# Swapping residues in a nanobody against MoaD

Our target is the molybdenum cofactor biosynthesis protein MoaD from Leptolinea.

Target sequence: MVNINLHAVFSVETGVKKFRLDIPEGTPAGKAILQIVALYPALRKYWITEDNGLSEHVFVVLNGKDIYTYPEGLQTLLTAEDTLDFFSPLAGG

Starting nanobody, numbered sequentially along the chain: EVQLAESGGGLVEPGGSLRLSCAASGRTISDLKLGWGRQAPGKQRELVATILPDGITAYVDSVKGRFTISRDNAKNTVYLQMNSLKPEDTAVYYCNAAPPGGDQRTGGSWGQGTQVTVSS

Folding the sequences together gives this model.
Amino acid sequence: MVNINLHAVFSVETGVKKFRLDIPEGTPAGKAILQIVALYPALRKYWITEDNGLSEHVFVVLNGKDIYTYPEGLQTLLTAEDTLDFFSPLAGG
Amino acid sequence: EVQLAESGGGLVEPGGSLRLSCAASGRTISDLKLGWGRQAPGKQRELVATILPDGITAYVDSVKGRFTISRDNAKNTVYLQMNSLKPEDTAVYYCNAAPPGGDQRTGGSWGQGTQVTVSS
């Protein structure tokens, strides 16, 4: 349902570059990120802070736009055919 | 700790369907992350479908829309429905189980595998 692209170190750590996440319509982007970490726990050290917030060391792009350009940020609701790209701001990590 | 036994593999023509089953024993699967991996000749094993305890599923792009993972916690069984099979799907298919916080690739339990052959 939602297309996921992992770039650079994130694809190396998980062994997967592209996958489809089948989640309910209207799932907030922040919750989808937690589900991706549940699928691929190696991402936790890169994406999740000790306070369970999103690390500044991952750049989240929804449909080609930085997630924080959306008014609701990580609360932005996902729909079918949305694409999330995850980039490392420092290539290789 | 968890024992996994795959079945349902076989020889099928391109475009055909197979349903793989994986019977688990030694513990219940309801709180486990479950998946199916496959290993083609000369290649590394790849995880192709995963299901979380809460029912969220994920699929590698090469099988999207053709494969469906499901679980039956009452029967302690996980399934892979494979439709529209292609010769490139030929592989040994392995069932996988891991704790929700565990890495399936490095830390999970794998079954013995079942051969799927798609003749061209």

Every structure and every verdict on binding here comes from computation, and none has been measured.

## L52E + G101N

We begin with two swaps in the binder. L52, in CDR2, rests against the target's helical A38 and L39, while G101, in CDR3, only grazes the target's P41.

Predicted affinity falls sharply from our baseline, the starting design, and no reliable pose emerges. Putting a charge against two nonpolar side chains is plausibly costly, though we can't separate that from the loss of glycine.

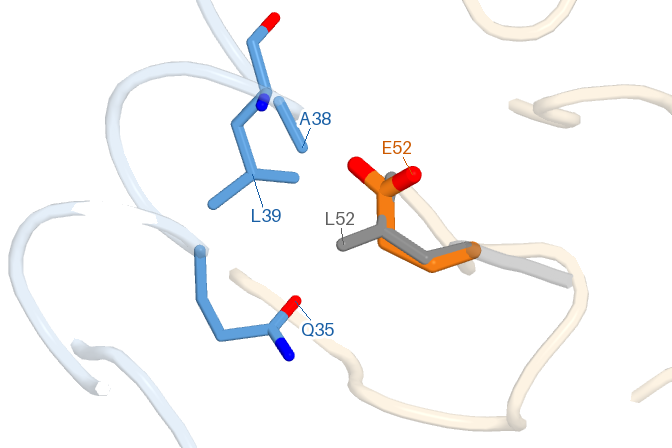
L52E is laid onto the earlier pose near target Q35, A38 and L39, with the old side chain gray, the new one orange and target residues blue. Throughout, dashed lines are the polar contacts of just the one model drawn; the text goes by what most predictions agree on, which may be fewer bonds.

## L52T + G101A

Take the same binder positions, one against the target's A38 and L39 and one beside its P41, and try threonine and alanine.

This pair is strongly disfavored by the calculation, and its placement is uncertain. Neither residue is charged, but threonine is shorter and more polar than leucine and may cover the helix poorly.

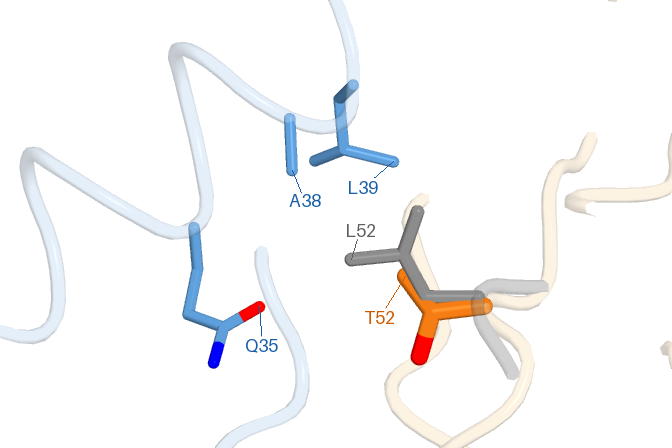
L52T is overlaid on the earlier pose with target Q35, A38 and L39.

## L52S + Y59M

Now the binder's L52, with its contacts to target A38 and L39, becomes serine. We also replace Y59 in CDR2, whose backbone hydrogen-bonds to the backbone of target R20.

The modelled interaction gets much weaker, with no dependable pose. Methionine can still offer that backbone bond, so I suspect the missing leucine, although either swap could contribute.

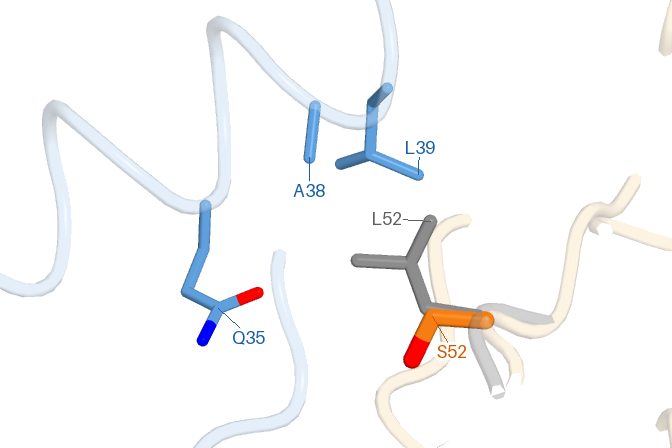
L52S is set on the earlier pose beside target Q35, A38 and L39.

## R105L

Here is a single swap in CDR3. The binder's R105 lies against the target's T14 and hydrogen-bonds to its backbone.

The predicted effect is large and negative, and the complex becomes uncertain. Leucine keeps some nonpolar bulk, but its side chain cannot donate a hydrogen bond, so arginine's long reach and polar tip probably matter.

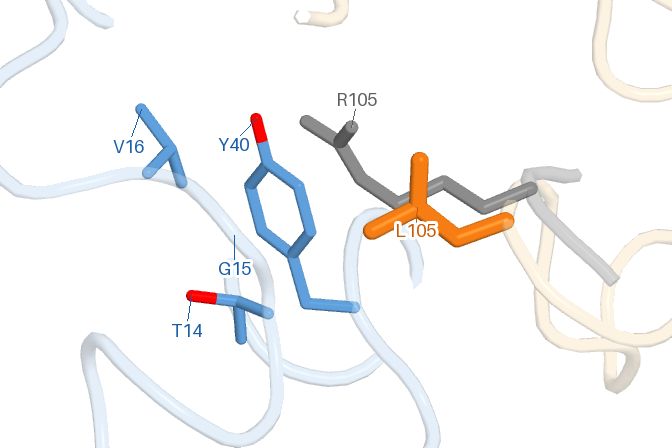
R105L appears with target T14, G15, V16 and Y40.

## K33W + T57R

The binder's K33, in CDR1, hydrogen-bonds to the backbone of target A38 and L39. Its T57, in CDR2, pairs backbone to backbone with target D22.

This variant is predicted to bind far more weakly and has no convincing pose. Lysine's amine suits the carbonyls exposed near a helix end, and a rigid indole is probably a poor substitute. Arginine's share of the loss is unknown.

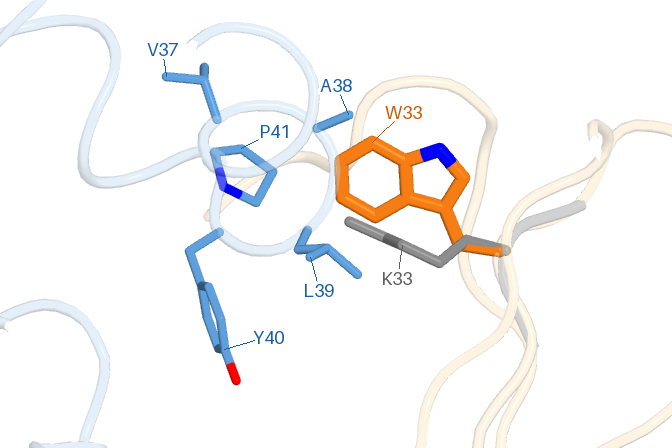
K33W is laid onto the earlier pose near target V37, A38, L39, Y40 and P41.

## L52D + G101D

Next, aspartate replaces both the binder's L52, on target A38 and L39, and its G101, at the edge of target P41.

Predicted affinity falls steeply, and the binder finds no trustworthy placement. None of those target side chains can compensate a negative charge, which may be the difficulty.

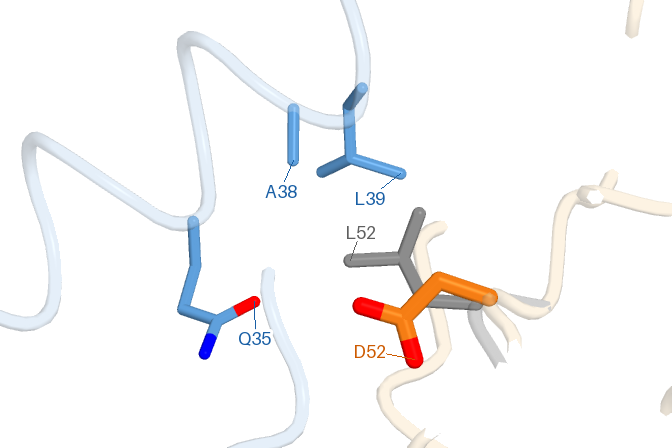
L52D is overlaid on the earlier pose with target Q35, A38 and L39.

## L52V + R105K

These swaps are conservative. The binder's L52 stays hydrophobic where it meets target A38 and L39, and R105 stays positive where it bonds to target T14.

Even so, the calculation heavily disfavors the pair and gives no firm pose. Both replacements are shorter, so reach may matter as much as chemical class, but we can't tell at which position.

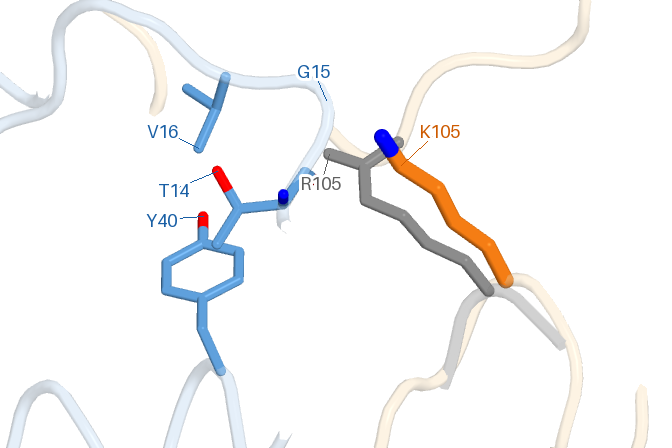
R105K is set on the earlier pose beside target T14, G15, V16 and Y40.

## Y59T

This step changes only the binder's Y59, the backbone partner of R20 on the target's strand.

The modelled interaction gets much stronger, and Y59T enters the baseline. T59 keeps the bond to R20, and the binder's framework residue D61 now packs against target K18 and pairs with its backbone. Threonine favors an extended conformation, so it may help the two strands zip together further. Notice that the new contacts appear at a residue we haven't changed.

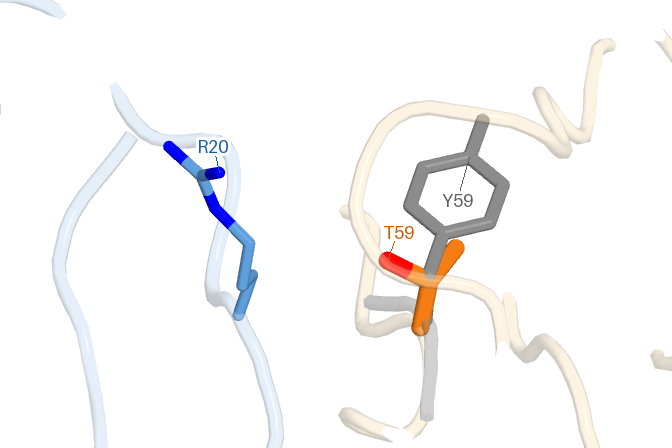
Y59T appears with target R20.

## A58F + R105Y

Working from the T59 baseline, we try two aromatics. The binder's A58, in CDR2, nestles against target F19 and L39. Its R105 touches target T14 and now bonds to the backbone of both E13 and T14.

The predicted effect is strongly negative, leaving the pose unresolved. Phenylalanine may be too large for alanine's niche, and tyrosine cannot reproduce arginine's charged tip.

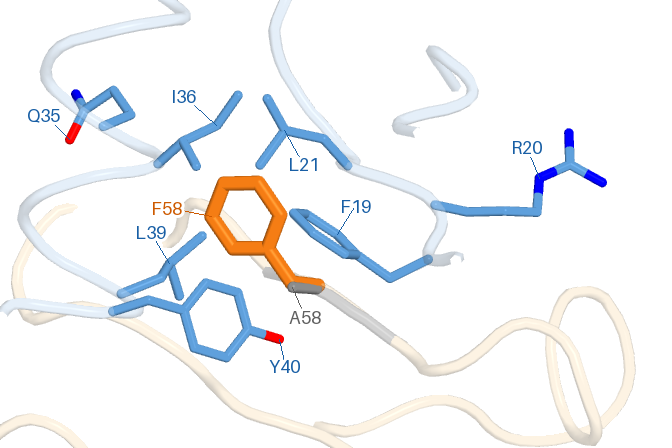
A58F is laid onto the earlier pose among target F19, R20, L21, Q35, I36, L39 and Y40.

## I56V + G102A

The binder's I56, in CDR2, leans on target I23 and Q35, while G102, in CDR3, just brushes target P41. One loses a carbon and the other gains one.

Predicted affinity falls a long way, and no credible pose remains. The old contacts don't explain so large a response to such modest swaps.

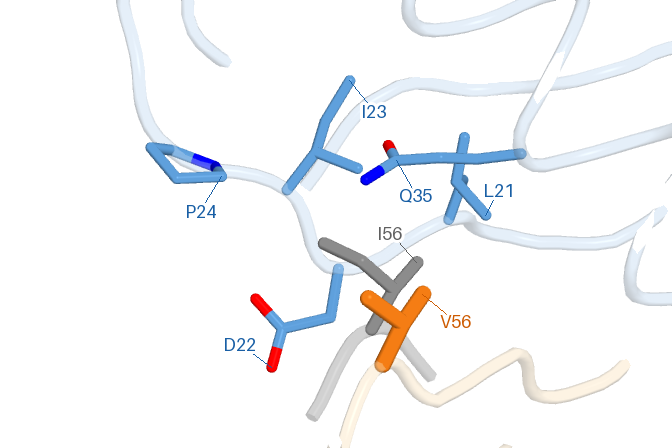
I56V appears with target L21, D22, I23, P24 and Q35.

## I56V + T57N

Again we shorten the binder's I56 beside target I23 and Q35. This time we also change T57, the backbone partner of target D22.

This design is predicted to bind more tightly, so both swaps join the baseline. V56 keeps isoleucine's contacts. N57 retains the backbone bond and adds packing and another hydrogen bond to D22, while the binder's A58 trades target L39 for Y40.

An amide suits an aspartate neighbor, making N57 the likelier source of the gain, though it isn't tested alone. We do learn that valine can be accommodated at 56.

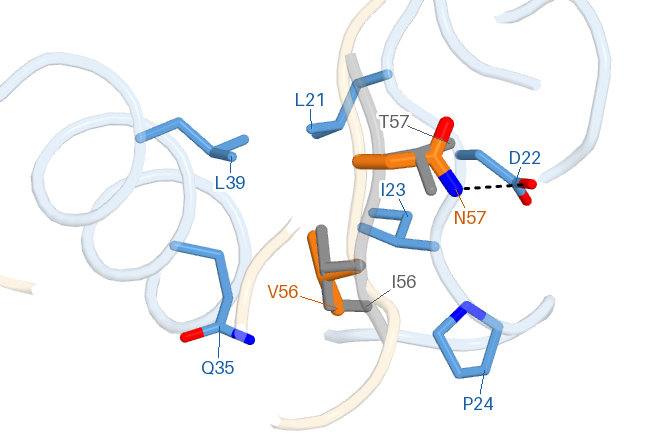
I56V + T57N appears with target L21, D22, I23, P24, Q35 and L39.

## N57Y + A58R

Now we enlarge two neighbors in the binder: N57, which holds target D22, and A58, which sits against target F19 and Y40.

The modelled interaction gets far weaker, and the binding mode is unclear. Tyrosine gives up the amide, and arginine brings a long, charged chain into a seemingly tight space. Either could disturb the strand pairing.

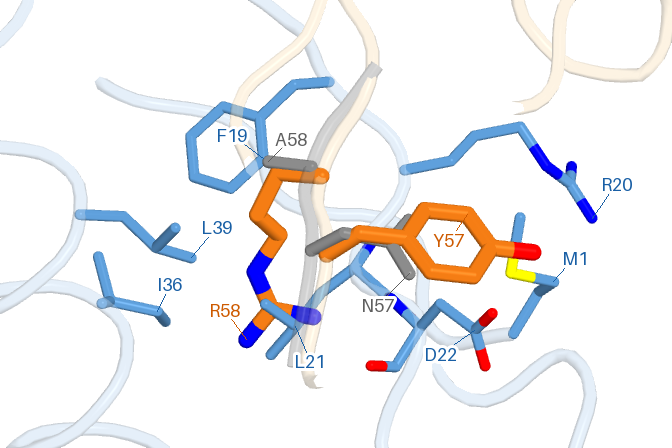
N57Y + A58R is overlaid on the earlier pose with target M1, F19, R20, L21, D22, I36 and L39.

## K33W + T50F

Both of these binder positions face the target's helix. K33 bonds to the backbone of A38 and L39, and T50, in CDR2, touches L39.

The pair is strongly disfavored by the calculation, with no settled pose. Two rings may crowd the helix, and lysine's hydrogen bonding is given up as well.

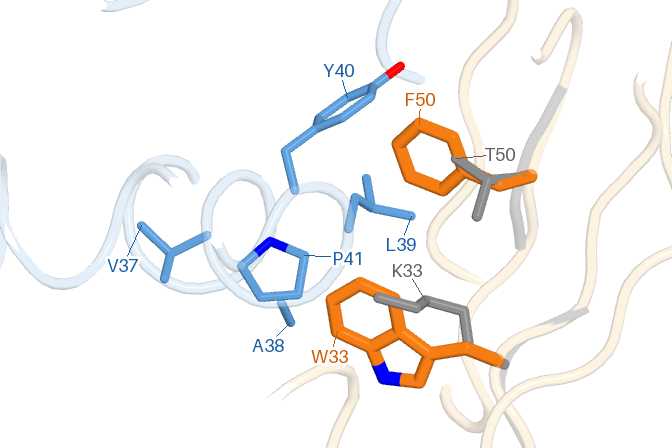
K33W + T50F is set on the earlier pose beside target V37, A38, L39, Y40 and P41.

## K33N

What happens if the binder's K33, bonded to the backbone of target A38 and L39, alone becomes asparagine?

Predicted affinity falls sharply, and we get no reliable complex. Asparagine can donate hydrogen bonds, but it is short and neutral. Taken with the tryptophan variants, this suggests that the site wants a positive group on a long, flexible arm.

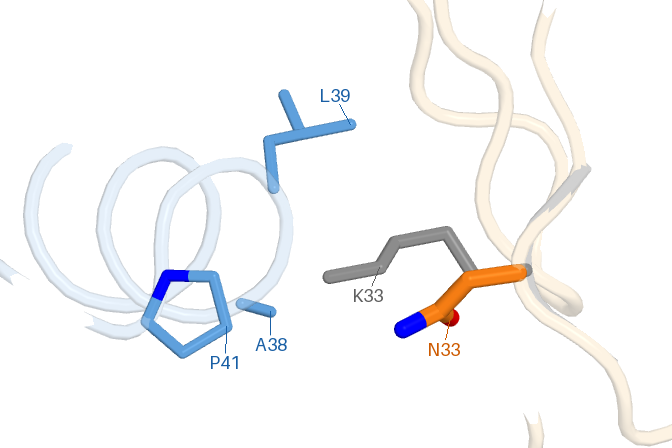
K33N is laid onto the earlier pose near target A38, L39 and P41.

## P100W + G102M

We turn to CDR3, where the binder's P100 lightly touches target A38 and P41, and G102 skims P41.

The variant is predicted to bind much more weakly, and it adopts a different pose. W100 lies against the target's G30, I33, L34, I48, G53 and L54, and hydrogen-bonds to the backbone of target N52. Its own backbone bonds to target Q75, which M102 grazes. The indole may be drawn to another hydrophobic patch, but a well-surrounded residue doesn't guarantee a better interface.

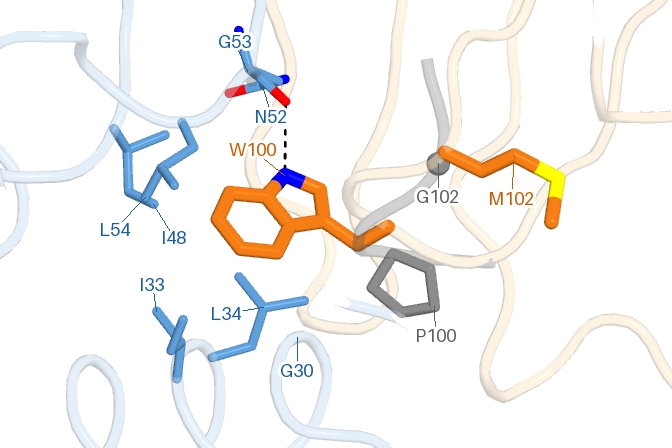
P100W + G102M is shown with the old binder laid onto the new pose, near target G30, I33, L34, I48, N52, G53 and L54.

## L52G + N57R

Here the binder's L52 loses the side chain that covers target A38 and L39, and N57, bonded to target D22, becomes arginine.

The predicted effect is negative and large, and the pose is doubtful. Arginine could in principle pair with D22, but any such benefit seems insufficient with both the leucine and the amide gone.

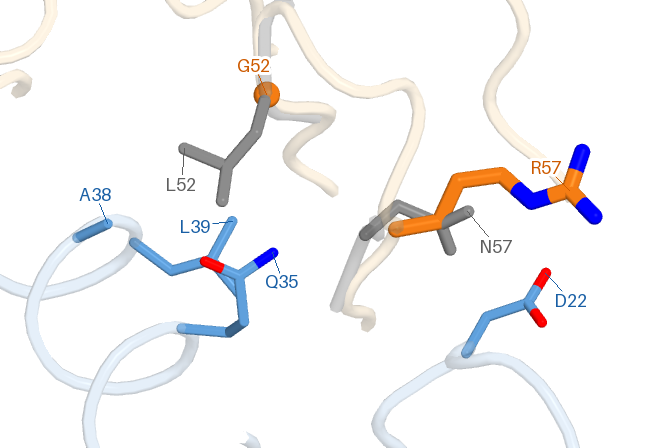
L52G + N57R is overlaid on the earlier pose with target D22, Q35, A38 and L39.

## V56D

This swap puts an acid in place of the binder's V56, which packs against target I23 and Q35.

The modelled interaction gets much weaker, without a dependable pose. Both isoleucine and valine can fit here, so the spot probably needs a nonpolar group. Aspartate would be costly to bury and might also be repelled by target D22.

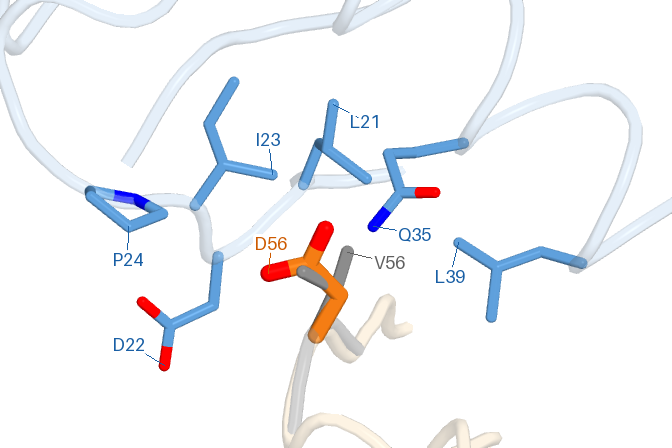
V56D is set on the earlier pose beside target L21, D22, I23, P24, Q35 and L39.

## G55R + G102K

Two binder glycines at the rim become basic. G55, in CDR2, has only a glancing contact with target D22, as G102 does with target P41.

Predicted affinity rises, and we carry both into the baseline. R55 and K102 still only graze the same residues, so the contacts don't explain the gain. Longer-range attraction to acidic residues such as D22 is possible, but neither swap is isolated. Position 102 evidently doesn't require glycine.

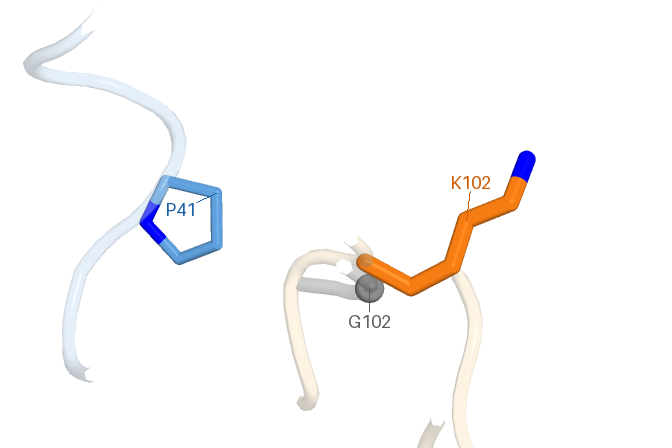
G102K appears with target P41.

## P100L + D103K

In the binder's CDR3, P100 sits at the fringe of target A38 and P41, and D103 at the fringe of P41 and A42.

The calculation strongly disfavors this pair and cannot place it with confidence. Such light contacts offer little explanation. Proline may hold the loop's shape, or the charge reversal may unsettle it.

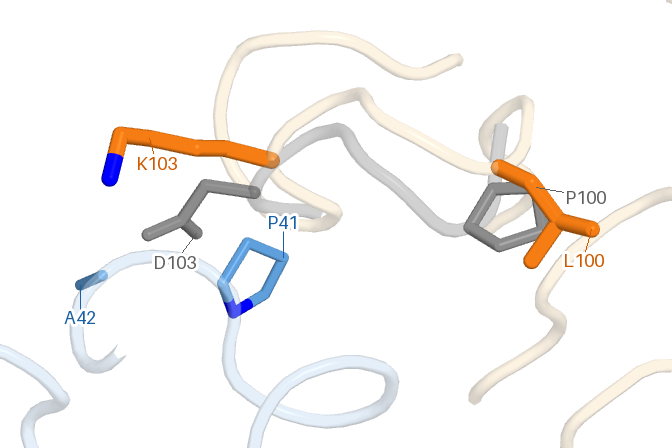
P100L + D103K is laid onto the earlier pose near target P41 and A42.

## The resulting design

The best design overall carries G55R + I56V + T57N + Y59T + G102K. It has a confidently modelled interface and is predicted to bind far more tightly than the starting nanobody.

Final sequence: EVQLAESGGGLVEPGGSLRLSCAASGRTISDLKLGWGRQAPGKQRELVATILPDRVNATVDSVKGRFTISRDNAKNTVYLQMNSLKPEDTAVYYCNAAPPGKDQRTGGSWGQGTQVTVSS

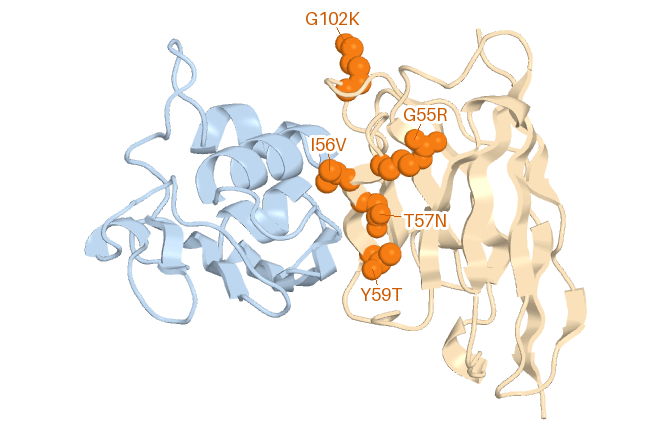
The whole final complex shows the target in pale blue and the binder in pale orange, with side chains that differ from the start as orange spheres.

## What this target wants

First, the predictions favor backbone pairing along the target's strand, with binder N57, T59 and D61 meeting target D22, R20 and K18. Threonine at 59 is the clearest single gain, and an amide at 57 appears to suit D22.

Second, they favor compact packing. Binder T50 and L52 cover target L39, with L52 also reaching Q35 and A38, and binder D54 hydrogen-bonds to Q35. Position 56 wants a branched, nonpolar side chain against target I23 and Q35, and 58 seems best kept small against F19 and Y40. Every replacement at binder 50, 52 or 58 fares badly, though always alongside another swap.

Third, they favor long, positive hydrogen-bond donors directed at the target's backbone: binder K33 to A38 and L39, and binder R105 to E13 and T14. The basic rim residues R55 and K102 are favored as a pair.

So, going by the predictions, avoid shortening those donors, putting acids on nonpolar contacts, or forcing bulky groups into the packed center, and be wary of replacing the binder's P100.